User: The target is an HTH hxlR-type domain-containing protein from Lactiplantibacillus.

Target sequence: MRDYSFKCEQTCPITGVTRLLSGKWNAVLIYNLFQHEVCRFSDFSNNFDNLSPRMLALKLAELEQAGLIVKKVYPVMPPKTEYRLTAYGQTLRPVIDAMVAWSEADNARQAANQGA

Starting antibody Fv, numbered sequentially along each chain: VH: QVQLVQSGAEVKKPGSSVKVSCKASGGSLRNLVLGWVRQAPGQGLEWVGSVNFDSGTTNYARKFQGRVTITADKSSNIAYMELTSLRFEDTAVYYCAREYHQDVPEIGRTFYFGLDVWGQGTTVTVSS VL: QSALTQPPSASGSPGQSVTISCTGTYNDIDDDNDVSWYQQHAGKVPKLMIFEAEGRQSGVPDRFSGSKSGNTASLTVSGLQAEDEADYYCSSYNDNTGNWVFGGGTKLTVL

The two are predicted to dock like this:
Amino acid sequence: MRDYSFKCEQTCPITGVTRLLSGKWNAVLIYNLFQHEVCRFSDFSNNFDNLSPRMLALKLAELEQAGLIVKKVYPVMPPKTEYRLTAYGQTLRPVIDAMVAWSEADNARQAANQGA
Amino acid sequence: QVQLVQSGAEVKKPGSSVKVSCKASGGSLRNLVLGWVRQAPGQGLEWVGSVNFDSGTTNYARKFQGRVTITADKSSNIAYMELTSLRFEDTAVYYCAREYHQDVPEIGRTFYFGLDVWGQGTTVTVSS
Amino acid sequence: QSALTQPPSASGSPGQSVTISCTGTYNDIDDDNDVSWYQQHAGKVPKLMIFEAEGRQSGVPDRFSGSKSGNTASLTVSGLQAEDEADYYCSSYNDNTGNWVFGGGTKLTVL
Repeated sequence: MRDYSFKCEQTCPITGVTRLLSGKWNAVLIYNLFQHEVCRFSDFSNNFDNLSPRMLALKLAELEQAGLIVKKVYPVMPPKTEYRLTAYGQTLRPVIDAMVAWSEADNARQAANQGA
Repeated sequence: QVQLVQSGAEVKKPGSSVKVSCKASGGSLRNLVLGWVRQAPGQGLEWVGSVNFDSGTTNYARKFQGRVTITADKSSNIAYMELTSLRFEDTAVYYCAREYHQDVPEIGRTFYFGLDVWGQGTTVTVSS
Repeated sequence: QSALTQPPSASGSPGQSVTISCTGTYNDIDDDNDVSWYQQHAGKVPKLMIFEAEGRQSGVPDRFSGSKSGNTASLTVSGLQAEDEADYYCSSYNDNTGNWVFGGGTKLTVL
């Protein structure tokens, strides 16, 4: 039986992952990097409504600073960048899988409530 | 954790030059851009210029154009700011700071978010 | 030539909320250009508190918050504490010139 600290502000067991996956986009970007292994900036910008180039750039910078992804720039014309998960970022797979499973079950529950 | 360590205080005469260094260490030093910000006694913060370590590209505030030269040595992770033709009003603390940014070559843009890591500052005093 | 305007001073009593404004032109603060906020205690180096108008830097207490409306960004310090007494600067990056611009600074006094 584990003994959890009751001083949760900075020591709660879940705080680390909630900080890394906060907001709408961080988890979505990581999910897509699991699905596609390598993504380019244009893969994200062209396929997500409501995600501005500036916001995408910020979120990718945050994930990079956290050590979850790496960026590779190719010196070709026109230039391109590729993003992929680091070994550390790969350790999020069980977390992302659990989020997906919960979301799929919840979608099914909501569809059942509407389809009568 | 990226750290920025600057060279020591300088006392200079009017008309001379000063060269301040800033060494980056620790953490990830990929795609480093360092800016220089100064603060005269009792005054606010004033951006001087910046250098991108990868490209060597510089930007200078209009006020300092022609008097400032900022360079970077990628192999040592040291940036230098040289200010020439010193005046009494150049007396200030000179800070280097990392520019938090994301470069997106595919759209020809670089997005800048803030100055997230600061050096300890270098006091430059111009007196006769 | 000023691009960002801040009040020179602000004050509040412990436990109160204080808001510091930062007003620019369309090219300084708009939908595509956001503000960062810096705290500087006397004799110390500046510290990034808020970026992208509302994003809180790691380690910054949640009583510090930022907002933006039109060409004005605001820093709000709630639950004011004695250690919040410092100078506060706003800054933005101007895409047209490639330069950072700072406001004149606001001295926050805790009464």

Expert: All structures and binding effects here are predictions, not measurements.

User: What happens with heavy Tyr100Lys and Phe111Gln plus light Asp32Phe and Glu52Gln?

Expert: In heavy CDR-H3, Tyr100 lies against target Leu58 and Ala61 and hydrogen-bonds to Gln65, while Phe111 covers target Pro53, Arg54 and Ala57. Light Asp32 grazes target Arg54, and light Glu52 forms a salt bridge with it. The calculation strongly disfavors this candidate and finds no reliable pose. Losing two rings and a charge pair together may explain that.

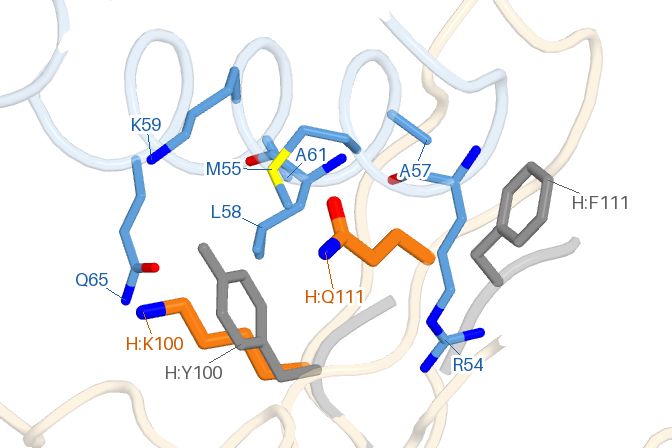
Heavy Phe111Gln and Tyr100Lys overlaid on the earlier pose near target Arg54 and Leu58, with old side chains gray, new ones orange and target residues blue. Each close-up shows one of several predicted models, with close polar atoms joined by dashes; some don't hold up in repeat predictions, and the text doesn't count them.

User: And heavy Gln102Phe with Asp103Ser?

Expert: Gln102 touches target Ala57 and Ala61 and hydrogen-bonds to Lys71, which also makes a backbone hydrogen bond with heavy Asp103. The pair is predicted to improve binding and becomes the working design. Ser103 keeps the backbone bond, while Phe102 reaches target Ala57, Leu60, Ala61, Lys71 and Tyr83. The ring probably suits this largely nonpolar patch, though neither mutation is isolated.

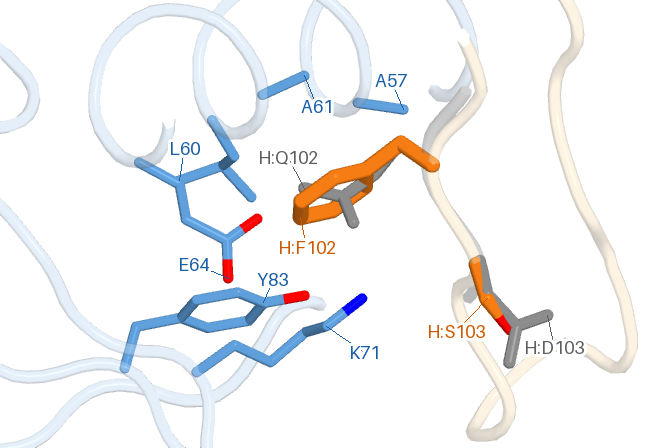
Heavy Gln102Phe and Asp103Ser beside target Leu60, Lys71 and Tyr83.

User: What about heavy Tyr100Phe, Phe111Tyr and Leu115Ile with light Asp28Asn?

Expert: Heavy Tyr100 now rests only on target Ala61, and heavy Phe111 on target Pro53, Arg54 and Ala57. The other two make no lasting contact. This candidate comes out ahead in the prediction, so all four mutations enter the working design. Heavy Tyr111 keeps the same partners, Phe100 spans target Leu58, Ala61 and Gln65, and heavy Glu106 gains a hydrogen bond to target Thr81. Dropping the hydroxyl may seat ring 100 better, but the credit cannot be divided.

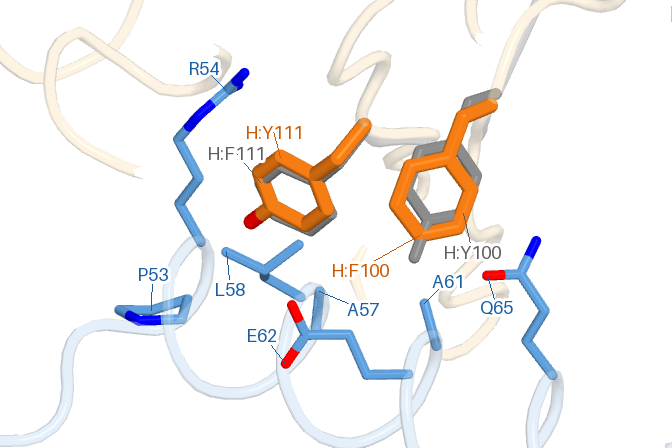
Heavy Tyr100Phe and Phe111Tyr along target Arg54, Leu58 and Ala61.

User: How do heavy Val104Leu and Tyr111Val fare with light Asp32Tyr and Glu52Leu?

Expert: Heavy Val104 touches target Phe41, and heavy Tyr111 covers target Pro53, Arg54 and Ala57. Target Arg54 has a backbone hydrogen bond with light Asp32 and the salt bridge with light Glu52. The set is computed to be highly unfavorable. Heavy Leu104 still meets target Phe41, but heavy Val111 reaches only target Ala57, and both light-chain bonds vanish. Stripping partners from target Arg54 is a likely cause.

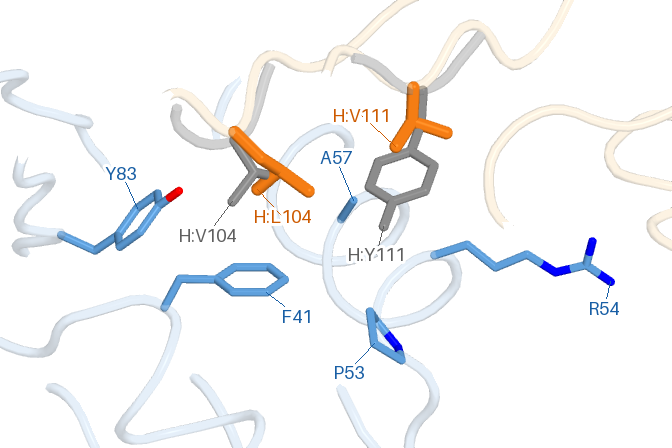
Heavy Tyr111Val and Val104Leu near target Phe41, Pro53 and Ala57.

User: Suppose heavy Phe102Tyr and Glu106Leu join light Glu52Asp and Ser58Gln?

Expert: Heavy Phe102 occupies the patch around target Leu60, and heavy Glu106 lies against target Lys80 and hydrogen-bonds to Thr81. Light Glu52 pairs with target Arg54, and light Ser58 brushes target Arg19. The candidate falls far behind in the prediction, with no dependable pose. Leucine cannot make glutamate's side-chain hydrogen bonds, and aspartate may be too short for the salt bridge.

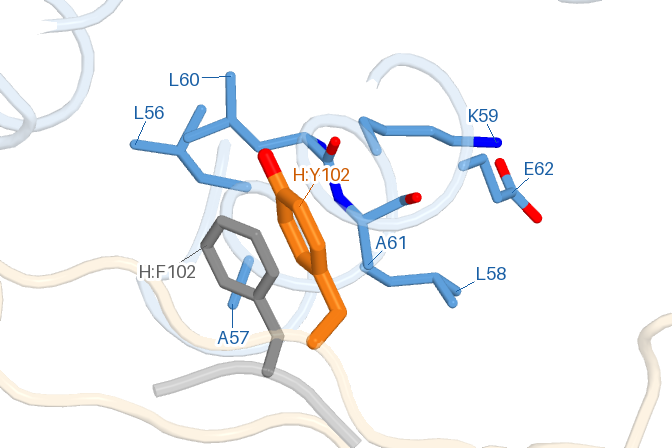
Heavy Phe102Tyr overlaid on the earlier pose near target Ala57, Leu60 and Ala61.

User: And heavy Phe102Tyr with light Asp31Gln, Asp32Trp and Phe51Asp?

Expert: Heavy Phe102 sits in that same patch, light Asp31 and Asp32 meet target Arg54, and light framework Phe51 leans on target Leu58. These mutations are predicted to impair binding. Heavy Tyr102 adds hydrogen bonds to target Glu64 and Tyr83, but heavy Glu106 leaves target Thr81. Light Gln31 and Trp32 lose contact, and light Asp51 only skims the target. A carboxylate is probably a poor partner for target Leu58.

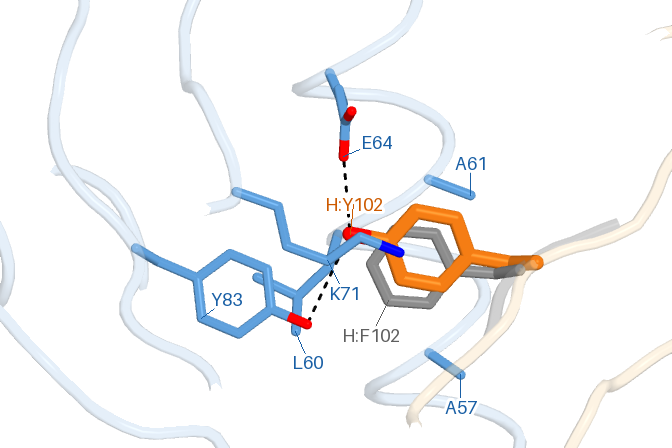
Heavy Phe102Tyr beside target Leu60, Glu64 and Tyr83.

User: What do heavy Arg30Asn and light Asp30Gly do?

Expert: Both sit in CDR1 loops without steady target contact. Predicted binding is essentially unchanged, and the working design stays. The replacements also remain clear of the target, which probably explains the indifference.

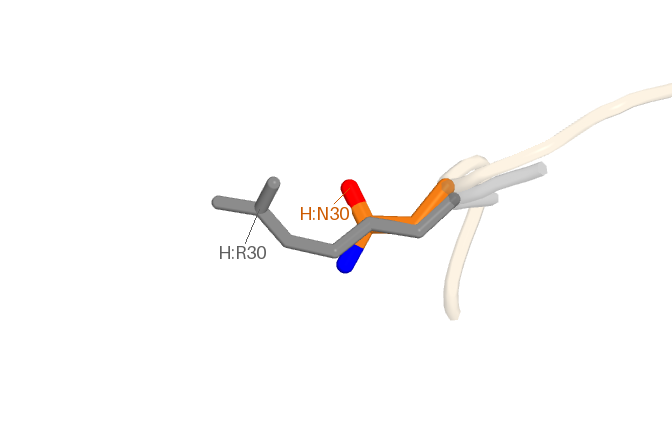
Heavy Arg30Asn, with no target residue close enough to draw.

User: How about heavy Phe102Leu, Ser103Gly, Tyr112Glu and Phe113Tyr?

Expert: Phe102 covers the patch around target Leu60. Heavy Ser103 and Tyr112 make backbone hydrogen bonds with target Lys71 and Arg54 respectively, and heavy Phe113 rests on target Arg54, Ala57 and Leu58. The calculation heavily disfavors the combination. The pose shifts, heavy Leu102 touches only target Leu58 and Ala61, and heavy Gly103 loses contact, though positions 112 and 113 still engage target Arg54. A smaller side chain beside a flexible glycine may anchor the loop poorly.

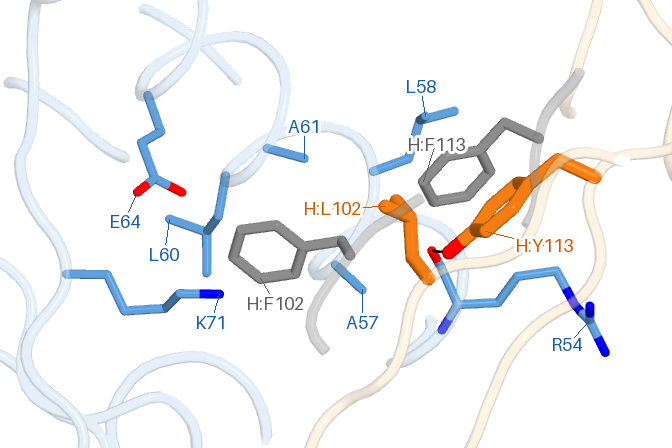
Heavy Phe102Leu and Phe113Tyr near target Arg54, Leu58 and Ala61.

User: What follows from heavy Ser103Thr and Tyr111Phe with light Ile29Asp and Asp32Tyr?

Expert: Heavy Ser103 bonds to target Lys71, heavy Tyr111 covers target Pro53, Arg54 and Ala57, light Asp32 bonds to target Arg54, and light Ile29 makes no steady contact. The candidate comes out level in the prediction and is not kept. Both heavy replacements preserve their contacts, suggesting either ring serves at 111. Light Tyr32 loses its bond, but light Asn33 gains one to target Arg54, perhaps compensating.

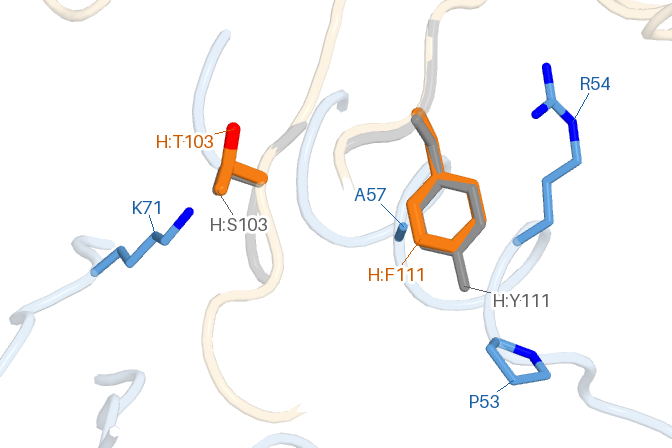
Heavy Tyr111Phe and Ser103Thr near target Pro53, Arg54 and Lys71.

User: And heavy Ile107Thr, Tyr112Phe and Phe113Leu with light Phe51Leu?

Expert: Heavy Ile107 grazes target Phe41 and Pro53, and heavy Tyr112 has its backbone bond with target Arg54. Heavy Phe113 spans target Arg54, Ala57 and Leu58, the last shared with light Phe51. Binding is predicted to be severely impaired. The backbone bond survives, but heavy Thr107 loses contact, both leucines touch only target Leu58, and heavy Phe100 slips off it. This helix face seems to need broad rings as well as hydrophobicity.

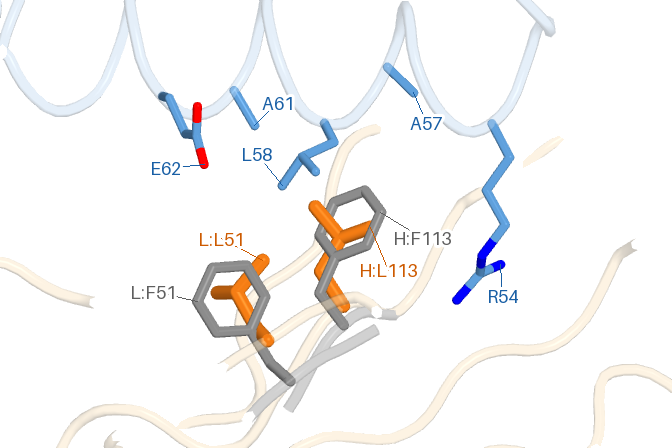
Heavy Phe113Leu and light Phe51Leu around target Arg54, Ala57 and Leu58.

User: What about heavy Glu106Val and Asp116His with light Phe51Tyr and Glu52Ser?

Expert: Heavy Glu106 holds target Lys80 and Thr81, while heavy Asp116 brushes target Gln65. Light Phe51 and Glu52 touch target Leu58, with Glu52 also bridging to target Arg54. This is computed to be very unfavorable, and no trustworthy pose emerges. Removing both glutamates plausibly releases two polar anchors at once.

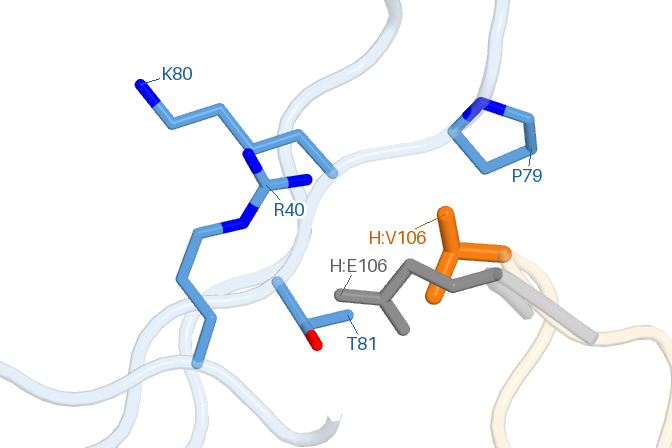
Heavy Glu106Val overlaid on the earlier pose near target Lys80 and Thr81.

User: And heavy Glu106Lys with Ile107Leu?

Expert: Glu106 hydrogen-bonds to target Thr81 beside Lys80, while heavy Ile107 only skims target Phe41 and Pro53. The pair lands far behind in the prediction, without a credible pose. Charge reversal near target Lys80 and Arg40 is the likelier culprit, although the leucine may contribute.

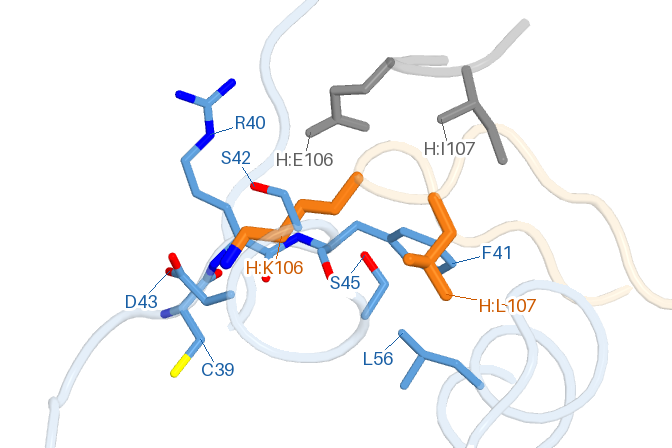
Heavy Glu106Lys and Ile107Leu overlaid on the earlier pose near target Arg40 and Phe41.

User: How do heavy Asp54Asn, Phe100Tyr, Phe102Tyr and Pro105Ala compare?

Expert: Asp54 has no steady contact. Heavy Phe100 and Phe102 flank target Ala61, and heavy Pro105 rests on target Pro79 and Thr81. The candidate is disfavored by the calculation. Heavy Tyr100 trades its packing for a hydrogen bond to target Gln65, and heavy Tyr102 bonds to target Glu64 and Tyr83. Heavy Ala105 makes only glancing contact, and heavy Glu106 swaps target Thr81 for Arg40 and Ser42. The new polar bonds apparently do not repay the lost packing.

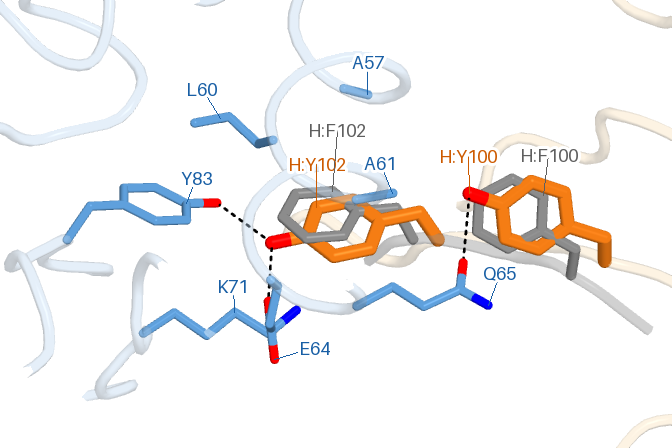
Heavy Phe102Tyr and Phe100Tyr beside target Glu64, Gln65 and Tyr83.

User: What of light Ala53Val and Glu54Asp?

Expert: Neither CDR-L2 residue steadily touches the target. The pair is computed to be neutral and is not carried forward. Both replacements stay out of contact, and a new salt bridge between light Asp34 and target Arg54 brings no evident gain.

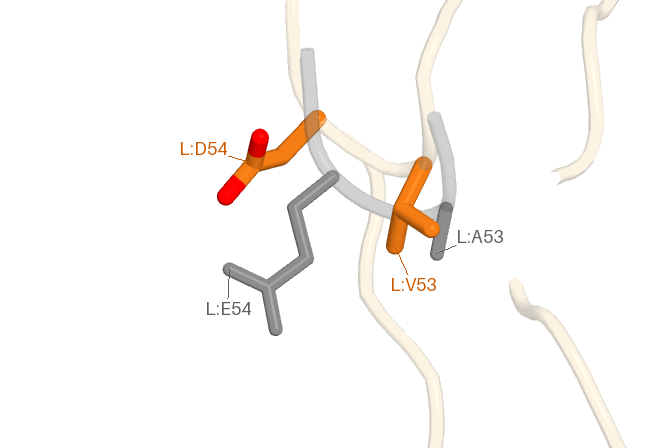
Light Ala53Val and Glu54Asp, with no target residue close enough to draw.

User: And heavy Ser28Asn with light Asp34Ser?

Expert: Both lack lasting target contact in the working design. The prediction shows about the same binding, so nothing is adopted. Light Ser34 merely brushes target Arg54, and both positions seem peripheral.

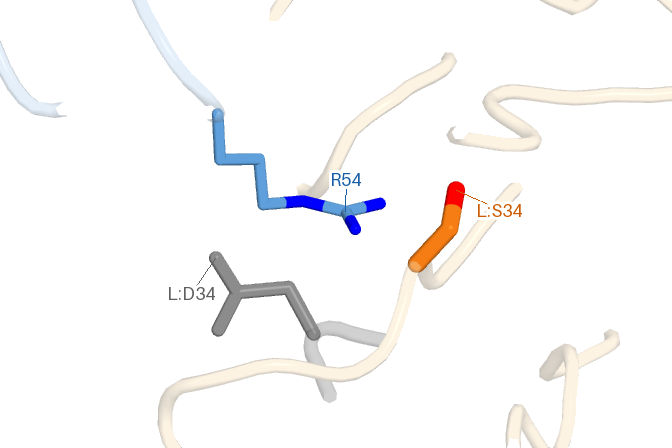
Light Asp34Ser near target Arg54.

User: Which design is best overall?

Expert: The working design, with heavy Tyr100Phe, Gln102Phe, Asp103Ser, Phe111Tyr and Leu115Ile plus light Asp28Asn. It is predicted to bind far better than the start, with moderate confidence in the modelled interface.

Final sequence: VH: QVQLVQSGAEVKKPGSSVKVSCKASGGSLRNLVLGWVRQAPGQGLEWVGSVNFDSGTTNYARKFQGRVTITADKSSNIAYMELTSLRFEDTAVYYCAREFHFSVPEIGRTYYFGIDVWGQGTTVTVSS VL: QSALTQPPSASGSPGQSVTISCTGTYNNIDDDNDVSWYQQHAGKVPKLMIFEAEGRQSGVPDRFSGSKSGNTASLTVSGLQAEDEADYYCSSYNDNTGNWVFGGGTKLTVL

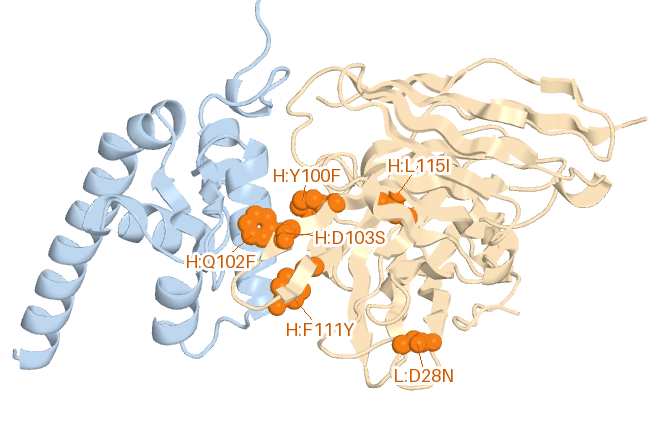
The final complex, with the target pale blue, the binder pale orange and side chains that differ from the start as orange spheres.

User: What does this target want from a binder?

Expert: The predictions favor aromatic rings along the target helix from Pro53 to Gln65: phenylalanine at heavy 100, 102 and 113 and light 51, and tyrosine or phenylalanine at heavy 111. They also favor two glutamates, heavy 106 at target Lys80 and Thr81, and light 52 at target Arg54. Heavy Val104 and Pro105 add nonpolar contact with target Phe41 and Pro79, while heavy 103, bonding through its backbone, accepts serine or threonine.

The predictions argue against shrinking those rings, adding hydroxyls at heavy 100 or 102, or replacing either glutamate, even light 52 with aspartate. Because the mutations come in groups, each preference is an inference.